Researcher: The starting design is an antibody Fv against the NTR domain of human procollagen C-endopeptidase enhancer 2.

Target: CQQKCRRTGTLEGNYCSSDFVLAGTVITTITRDGSLHATVSIINIYKEGNLAIQQAGKNMSARLTVVCKQCPLLRRGLNYIIMGQVGEDGRGKIMPNSFIMMFKTKNQKLLDALKNKQC

Starting design: VH: EVQLVESGGGLVQPGRSLRLSCTASGFTLSNLYIDWVRQAPGKGLEWVAEILNREGLIHTEYAESVKGRFTISRDDSKSIVYLQMNSLRTEDTALYYCTRVQEISDDFDDFDVMDVWGKGTTVTVSS VL: DIQMTQSPSSVSASVGDRVTITCRASQSIYDFLNWYQQKPGKAPKLLIYKASTLQSGVPSRFSGSGSGTDFTLTISSLQPEDFASYFCQQGLFTPYTFGGGTKVEME

Here is the predicted structure of the unmutated complex.
Amino acid sequence: CQQKCRRTGTLEGNYCSSDFVLAGTVITTITRDGSLHATVSIINIYKEGNLAIQQAGKNMSARLTVVCKQCPLLRRGLNYIIMGQVGEDGRGKIMPNSFIMMFKTKNQKLLDALKNKQC
Amino acid sequence: EVQLVESGGGLVQPGRSLRLSCTASGFTLSNLYIDWVRQAPGKGLEWVAEILNREGLIHTEYAESVKGRFTISRDDSKSIVYLQMNSLRTEDTALYYCTRVQEISDDFDDFDVMDVWGKGTTVTVSS
Amino acid sequence: DIQMTQSPSSVSASVGDRVTITCRASQSIYDFLNWYQQKPGKAPKLLIYKASTLQSGVPSRFSGSGSGTDFTLTISSLQPEDFASYFCQQGLFTPYTFGGGTKVEME
């Protein structure tokens, strides 16, 4: 896990190449064996793919594995746009080159424009 | 040379309106934040408003103390940002700065810094 | 809104002194804190961003530290041009909020 943590490519390109795209709040993080395991409370789903979604009433969450615990950095309590691949267990898999950005109201219109985009 | 220059300040009576301008040179306003920050005489700094054009989508945001009375807008062809100030109150008396806000991404932290400031333009609201 | 409390409000110091200014946030801002210097009659100038990173052109006698809620700006050996006011600012969420400032004055 010595790869650089950098957003690469365009927003649209990453949206199209990822299995899932969501906005969510990082609720818990647990570091284990060089990976970070996060539970994310879902704010919005832009592309669900085969991502396993845990639902209790109106509350939705997903479990993510950040393969290299320091890269990218996910801070508890912050909101993020998260794009990644779905592992065979239905958990989201986040690689060092996965597209992550902080979710701010100023970015919501741009992401809403990508919803339902045909790739 | 990167520069921000404010204009349009002056003395006005309460309840009246004033329009401030912020002219940018040495860089383009496209995909950049411009904020207004004010400093009342002998007091600290207060953020007032922000405008961002991100790929043609405009975002604006206001401090609660000015929401509904102030409007921030931009004309990218002229490299100007405006602050329309309506229903002015004596507590709006301040030196008004425009600032360039740079978004820095580091380890996927997206954080903002005010890296360029103008000299400011003075607004005095008094009977 | 995130309140920023800065102390002291003023400090009297001599050239060569070590000056320490503190800033406290009302909730965690992680390391999303910026420091500005403002000389009399001038606009603020960015000194330090992201708690500890010096802006280009800022002398190495300035340093910043802290994370979470408690932050410190240090001037290791005060110079004549350092007599000014200093402000912290949280850059995590709008409304961006500033500390009340610390005036560094010649003793």

How does it sit?

Modeller: All structures and binding outcomes here come from computed models of the complex, not from measurement. HC and LC mark the binder's heavy and light chains, each numbered sequentially; unprefixed residues are the target's.

The acidic CDR-H3 loop meets a basic surface: HC D109 pairs with R75, HC D110 with R7, and HC D112 with K104 and K106. HC F108 rests against a patch including C5, P72 and I100. CDR-H2 lies along the helical stretch around K106 and L110, while CDR-L1 covers R75, L78 and M102. This is the first baseline.

Researcher: What do HC F108V, D109Y and D110E do together?

Modeller: Predicted binding is about the same, so the baseline stays. The smaller valine keeps P72 and I100 but loses C5. The tyrosine trades the R75 salt bridge for packing and hydrogen bonds around R75 and Y80, and the glutamate retains only the R7 salt bridge. Gains and losses may cancel.

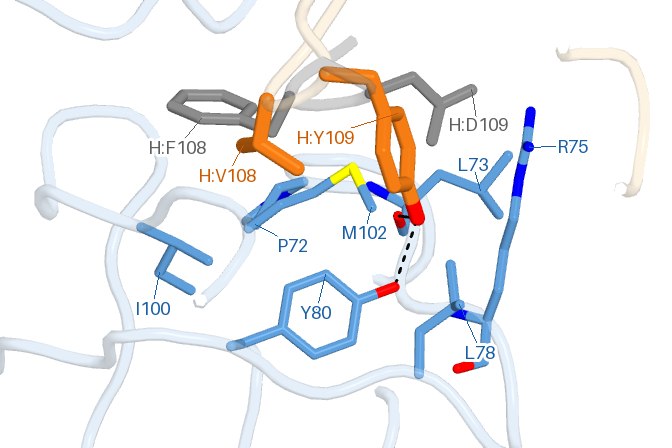
HC F108V and D109Y near P72, R75, Y80 and I100, with old side chains gray, new ones orange and target residues blue. Each close-up shows one of several predicted models, with close polar atoms joined by dashes; a bond that most other predictions lack is treated as absent in the text.

Researcher: And HC R54Y?

Modeller: Predicted binding is weaker. Tyrosine lies against K106 and L110 but lacks arginine's hydrogen bond to N107, and HC Y33 loses its hold on K106. Ring packing seems a poor substitute for those polar contacts.

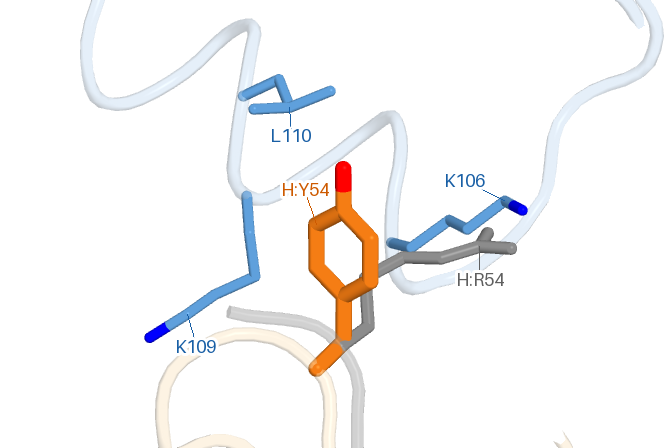
HC R54Y beside K106, K109 and L110, with the old binder overlaid on the new pose.

Researcher: What about HC L52Q with R54H?

Modeller: That mutant scores far below the baseline. Glutamine adds a hydrogen bond to the K106 backbone, but the shorter histidine keeps only L110, and HC Y33 again lets go of K106. Both replacements of HC R54 lose the N107 bond, suggesting it matters, though the glutamine may share the blame here.

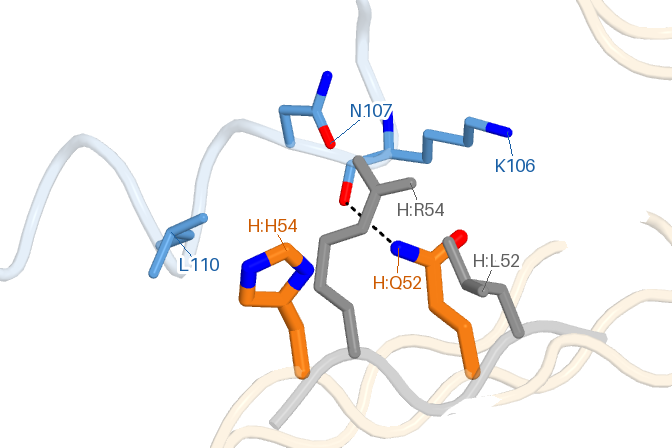
HC L52Q and R54H with K106, N107 and L110.

Researcher: How does HC D110E fare alone?

Modeller: It is predicted to diminish binding. The R7 salt bridge survives, but the hydrogen bond to the M102 backbone goes, as does the one from HC S105 to R7. With charge unchanged, the extra methylene probably spoils the fit.

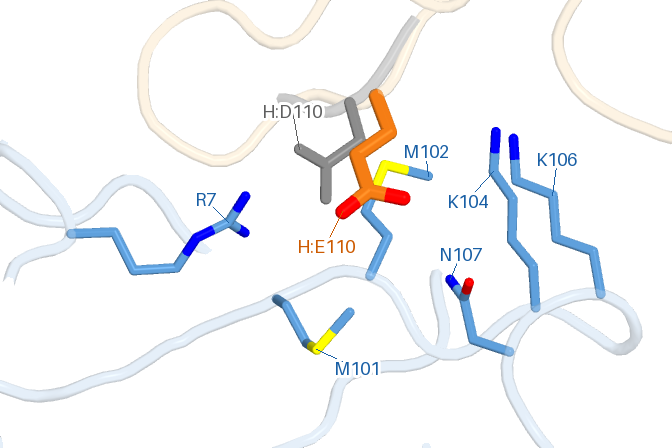
HC D110E among R7, M102 and K104.

Researcher: Suppose we take HC S105W and LC D31Q.

Modeller: The mutant scores level with the baseline and is not kept. Tryptophan lies against R7 where serine made a hydrogen bond, and glutamine turns the R75 salt bridge into a hydrogen bond. Both arginines stay engaged, which may explain the tolerance.

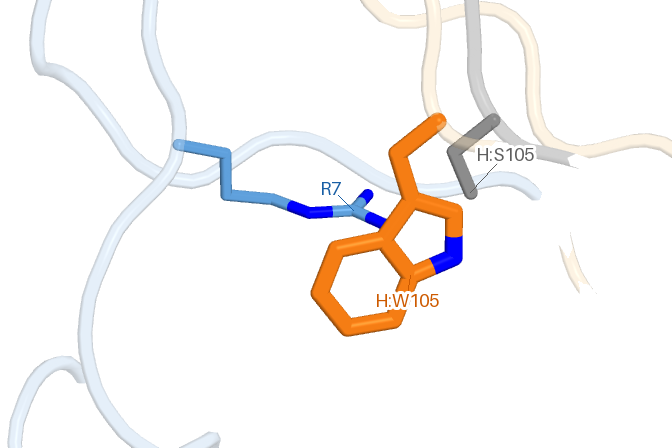
HC S105W next to R7.

Researcher: What happens with HC E55I, HC D107I and LC Y96W?

Modeller: The modelled interface deteriorates. All three original residues only graze the target. HC I107 now meets C5 and R6, while the other two make no lasting contact. Elsewhere, packing is lost at K109, M102 and R75, but no single mutation can be blamed.

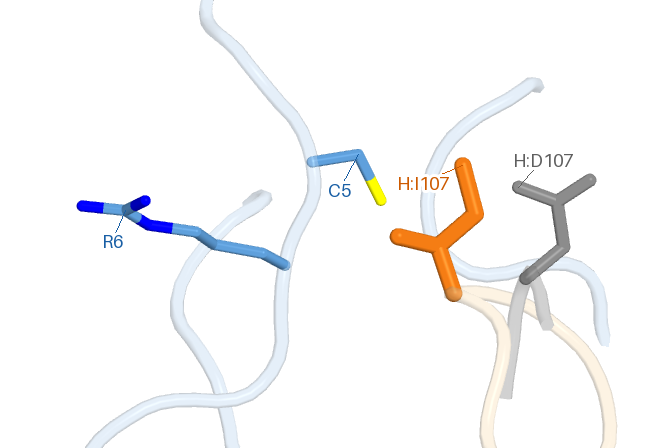
HC D107I beside C5 and R6.

Researcher: And LC F93L?

Modeller: This is expected to be a weaker binder. Phenylalanine only brushes L78, and leucine has no stable contact. Heavy-chain backbone hydrogen bonds to K104 and K109 also disappear, so the effect may be indirect.

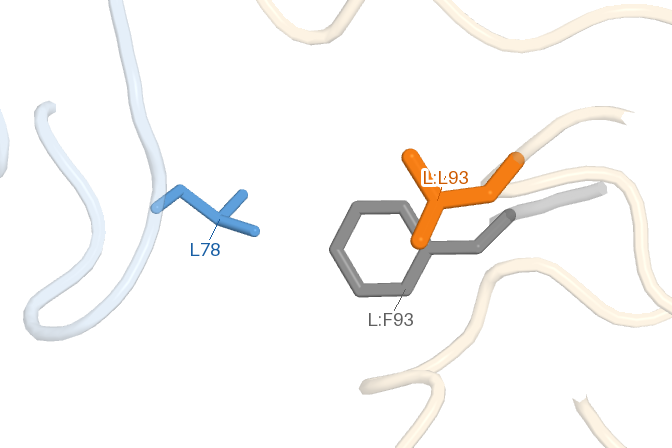
LC F93L near L78.

Researcher: How about HC Y33Q, HC F108Y and LC L92R?

Modeller: Predicted binding hardly changes, and the starting design remains the baseline. Glutamine preserves the hydrogen bond to K106 without the ring's packing. The new tyrosine leaves phenylalanine's broad patch for L73, and the arginine stays peripheral. New contacts from HC E55 to T10 and L11 may compensate.

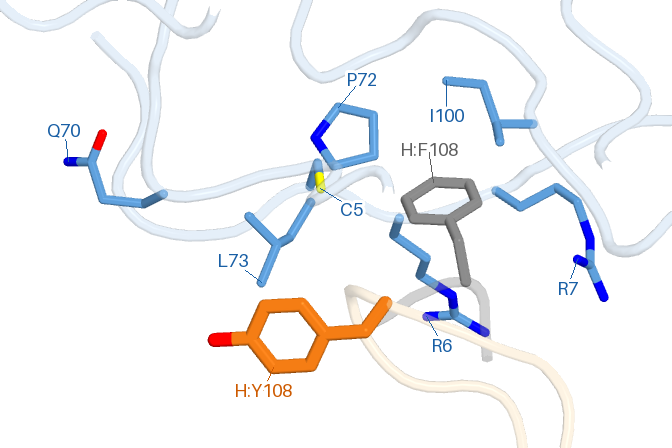
HC F108Y with C5, P72, L73 and I100.

Researcher: What if HC Y33Q comes with HC S105I and D107G?

Modeller: Predicted binding is stronger, and this becomes the baseline. Glutamine again hydrogen-bonds to K106, isoleucine replaces serine's hydrogen bond to R7 with packing, and glycine sits at the fringe near P72. HC F108 gains L74, and HC D109 adds packing against R75. Glycine's flexibility might help the loop settle, but the credit belongs to the trio.

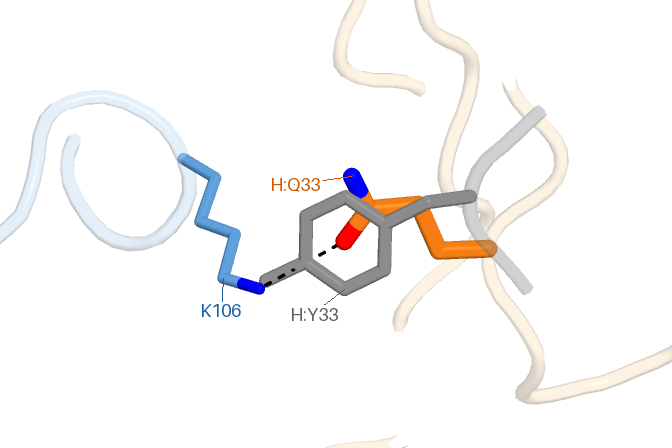
HC Y33Q beside K106.

Researcher: From there, what do LC Y30F and G91S do?

Modeller: The modelled interface improves slightly, and both carry forward. Phenylalanine stays against R75 and L78 but gives up tyrosine's hydrogen bond to the R76 backbone. LC position 91 makes no consistent contact either way, so the contacts don't explain the gain.

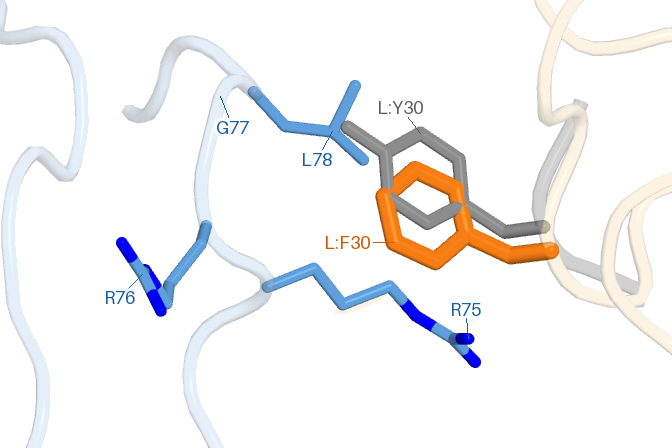
LC Y30F alongside R75, R76 and L78.

Researcher: And HC D110Q with LC F32Q?

Modeller: Predicted binding is far weaker. Neutral HC Q110 loses the R7 salt bridge and the hydrogen bonds to M102 and K104, bonding instead to N107. LC Q32 keeps M102 and reaches K104 but loses the ring's contact with R75 and L78. Losing the charge pair, the aromatic cover or both could account for it.

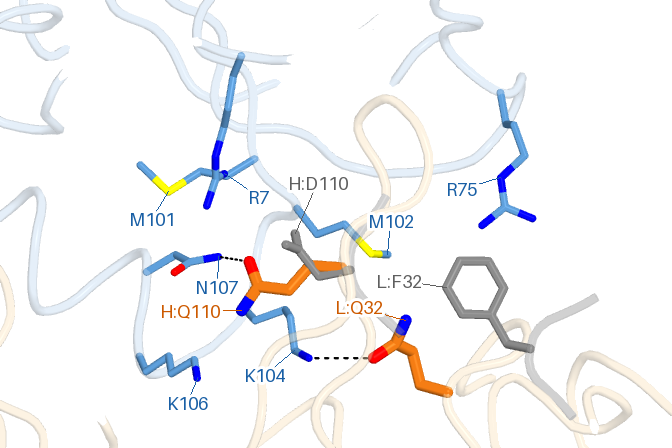
HC D110Q and LC F32Q among R7, R75, M102, K104 and N107.

Researcher: What comes of HC G107N plus F108Y?

Modeller: It scores about even with the baseline, which stands. Asparagine settles against P72. Tyrosine keeps P72, L74, Y80 and I100, loses C5, and bonds to R7 through its own backbone. The patch appears to accept either ring, and glycine seems not to be essential.

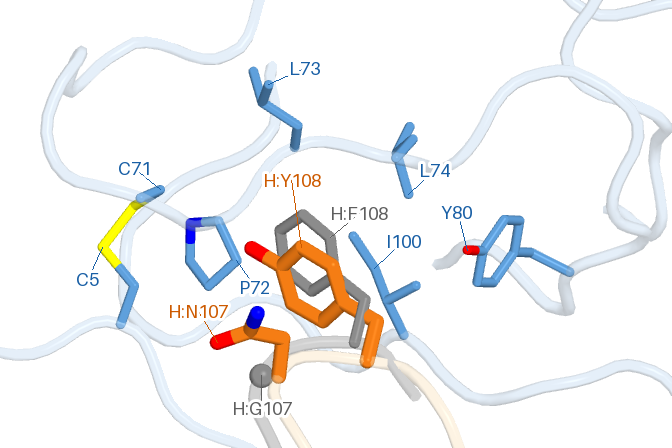
HC G107N and F108Y by P72, L74, Y80 and I100.

Researcher: And HC Q33E, L52I and F108Y?

Modeller: The modelled interface is about as good as before, so none is kept. Glutamate forms a salt bridge with K106, but HC E103 loses its own, and isoleucine largely withdraws from that lysine. Tyrosine again holds most of the patch. K106 may simply be exchanging one acidic partner for another.

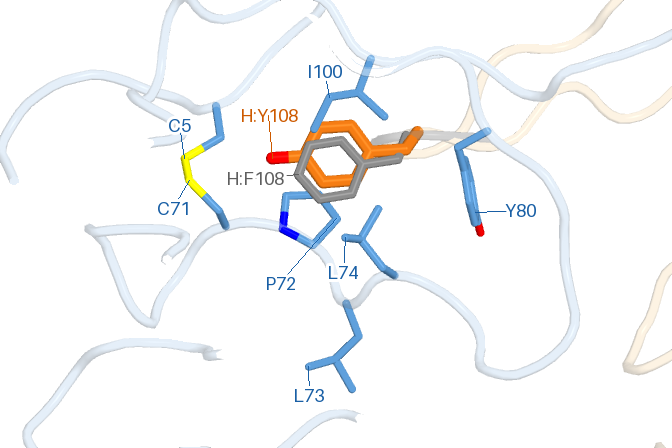
HC F108Y with C5, P72, L74, Y80 and I100.

Researcher: What does HC D106E do?

Modeller: It is predicted to boost binding slightly, and it is kept. Neither acid steadily touches the target. HC R54 gains contact with L11 and HC D110 with M101, so a small indirect adjustment is plausible.

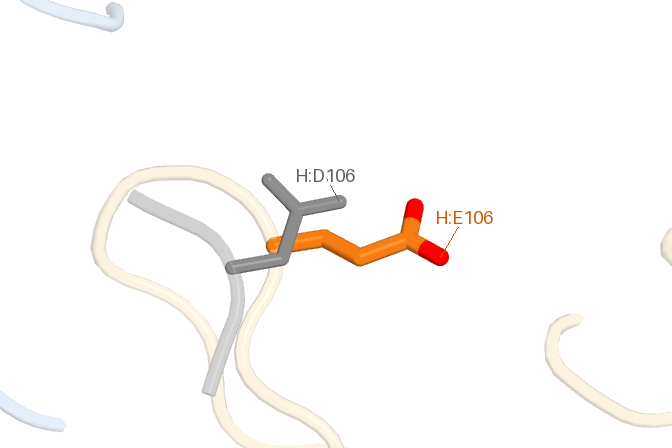
HC D106E, with no target residue close enough to draw.

Researcher: Which design ranks highest overall?

Modeller: The one carrying HC Y33Q, S105I, D106E and D107G with LC Y30F and G91S. It scores far above the start, and its interface is predicted with confidence.

Final design: VH: EVQLVESGGGLVQPGRSLRLSCTASGFTLSNLQIDWVRQAPGKGLEWVAEILNREGLIHTEYAESVKGRFTISRDDSKSIVYLQMNSLRTEDTALYYCTRVQEIIEGFDDFDVMDVWGKGTTVTVSS VL: DIQMTQSPSSVSASVGDRVTITCRASQSIFDFLNWYQQKPGKAPKLLIYKASTLQSGVPSRFSGSGSGTDFTLTISSLQPEDFASYFCQQSLFTPYTFGGGTKVEME

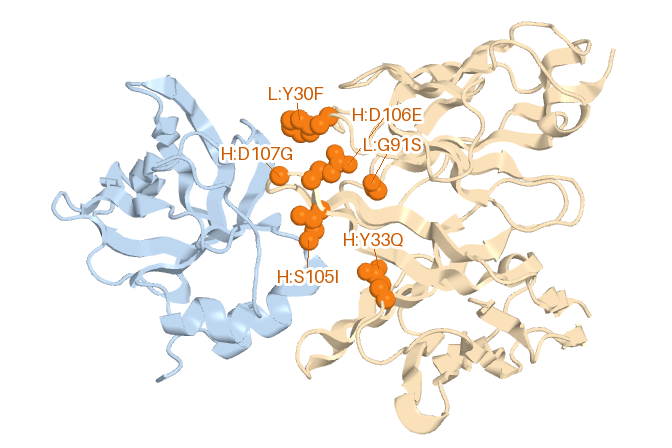
The whole final complex, with the target pale blue, the binder pale orange and side chains differing from the start as orange spheres.

Researcher: So what does this target want from a binder?

Modeller: The predictions favor acids facing its basic residues: HC D110 at R7, HC D109 and LC D31 at R75, and HC D112 at K104 and K106. At HC 110 they prefer aspartate, which also bonds to the M102 backbone. They favor arginine at HC 54 to reach N107, and a hydrogen-bonding side chain at HC 33 for K106.

Nonpolar packing completes the modelled interface: HC L52 on K106, HC I105 on R7, LC F30 and LC F32 around L78 and M102, and HC F108 on the P72 and I100 patch, where tyrosine and valine are tolerated in combinations.

The predictions argue against lengthening HC D110, replacing HC R54 with a ring, or swapping LC F93 for leucine despite its marginal contact. Above all, they disfavor pairing HC L52Q with HC R54H, or HC D110Q with LC F32Q.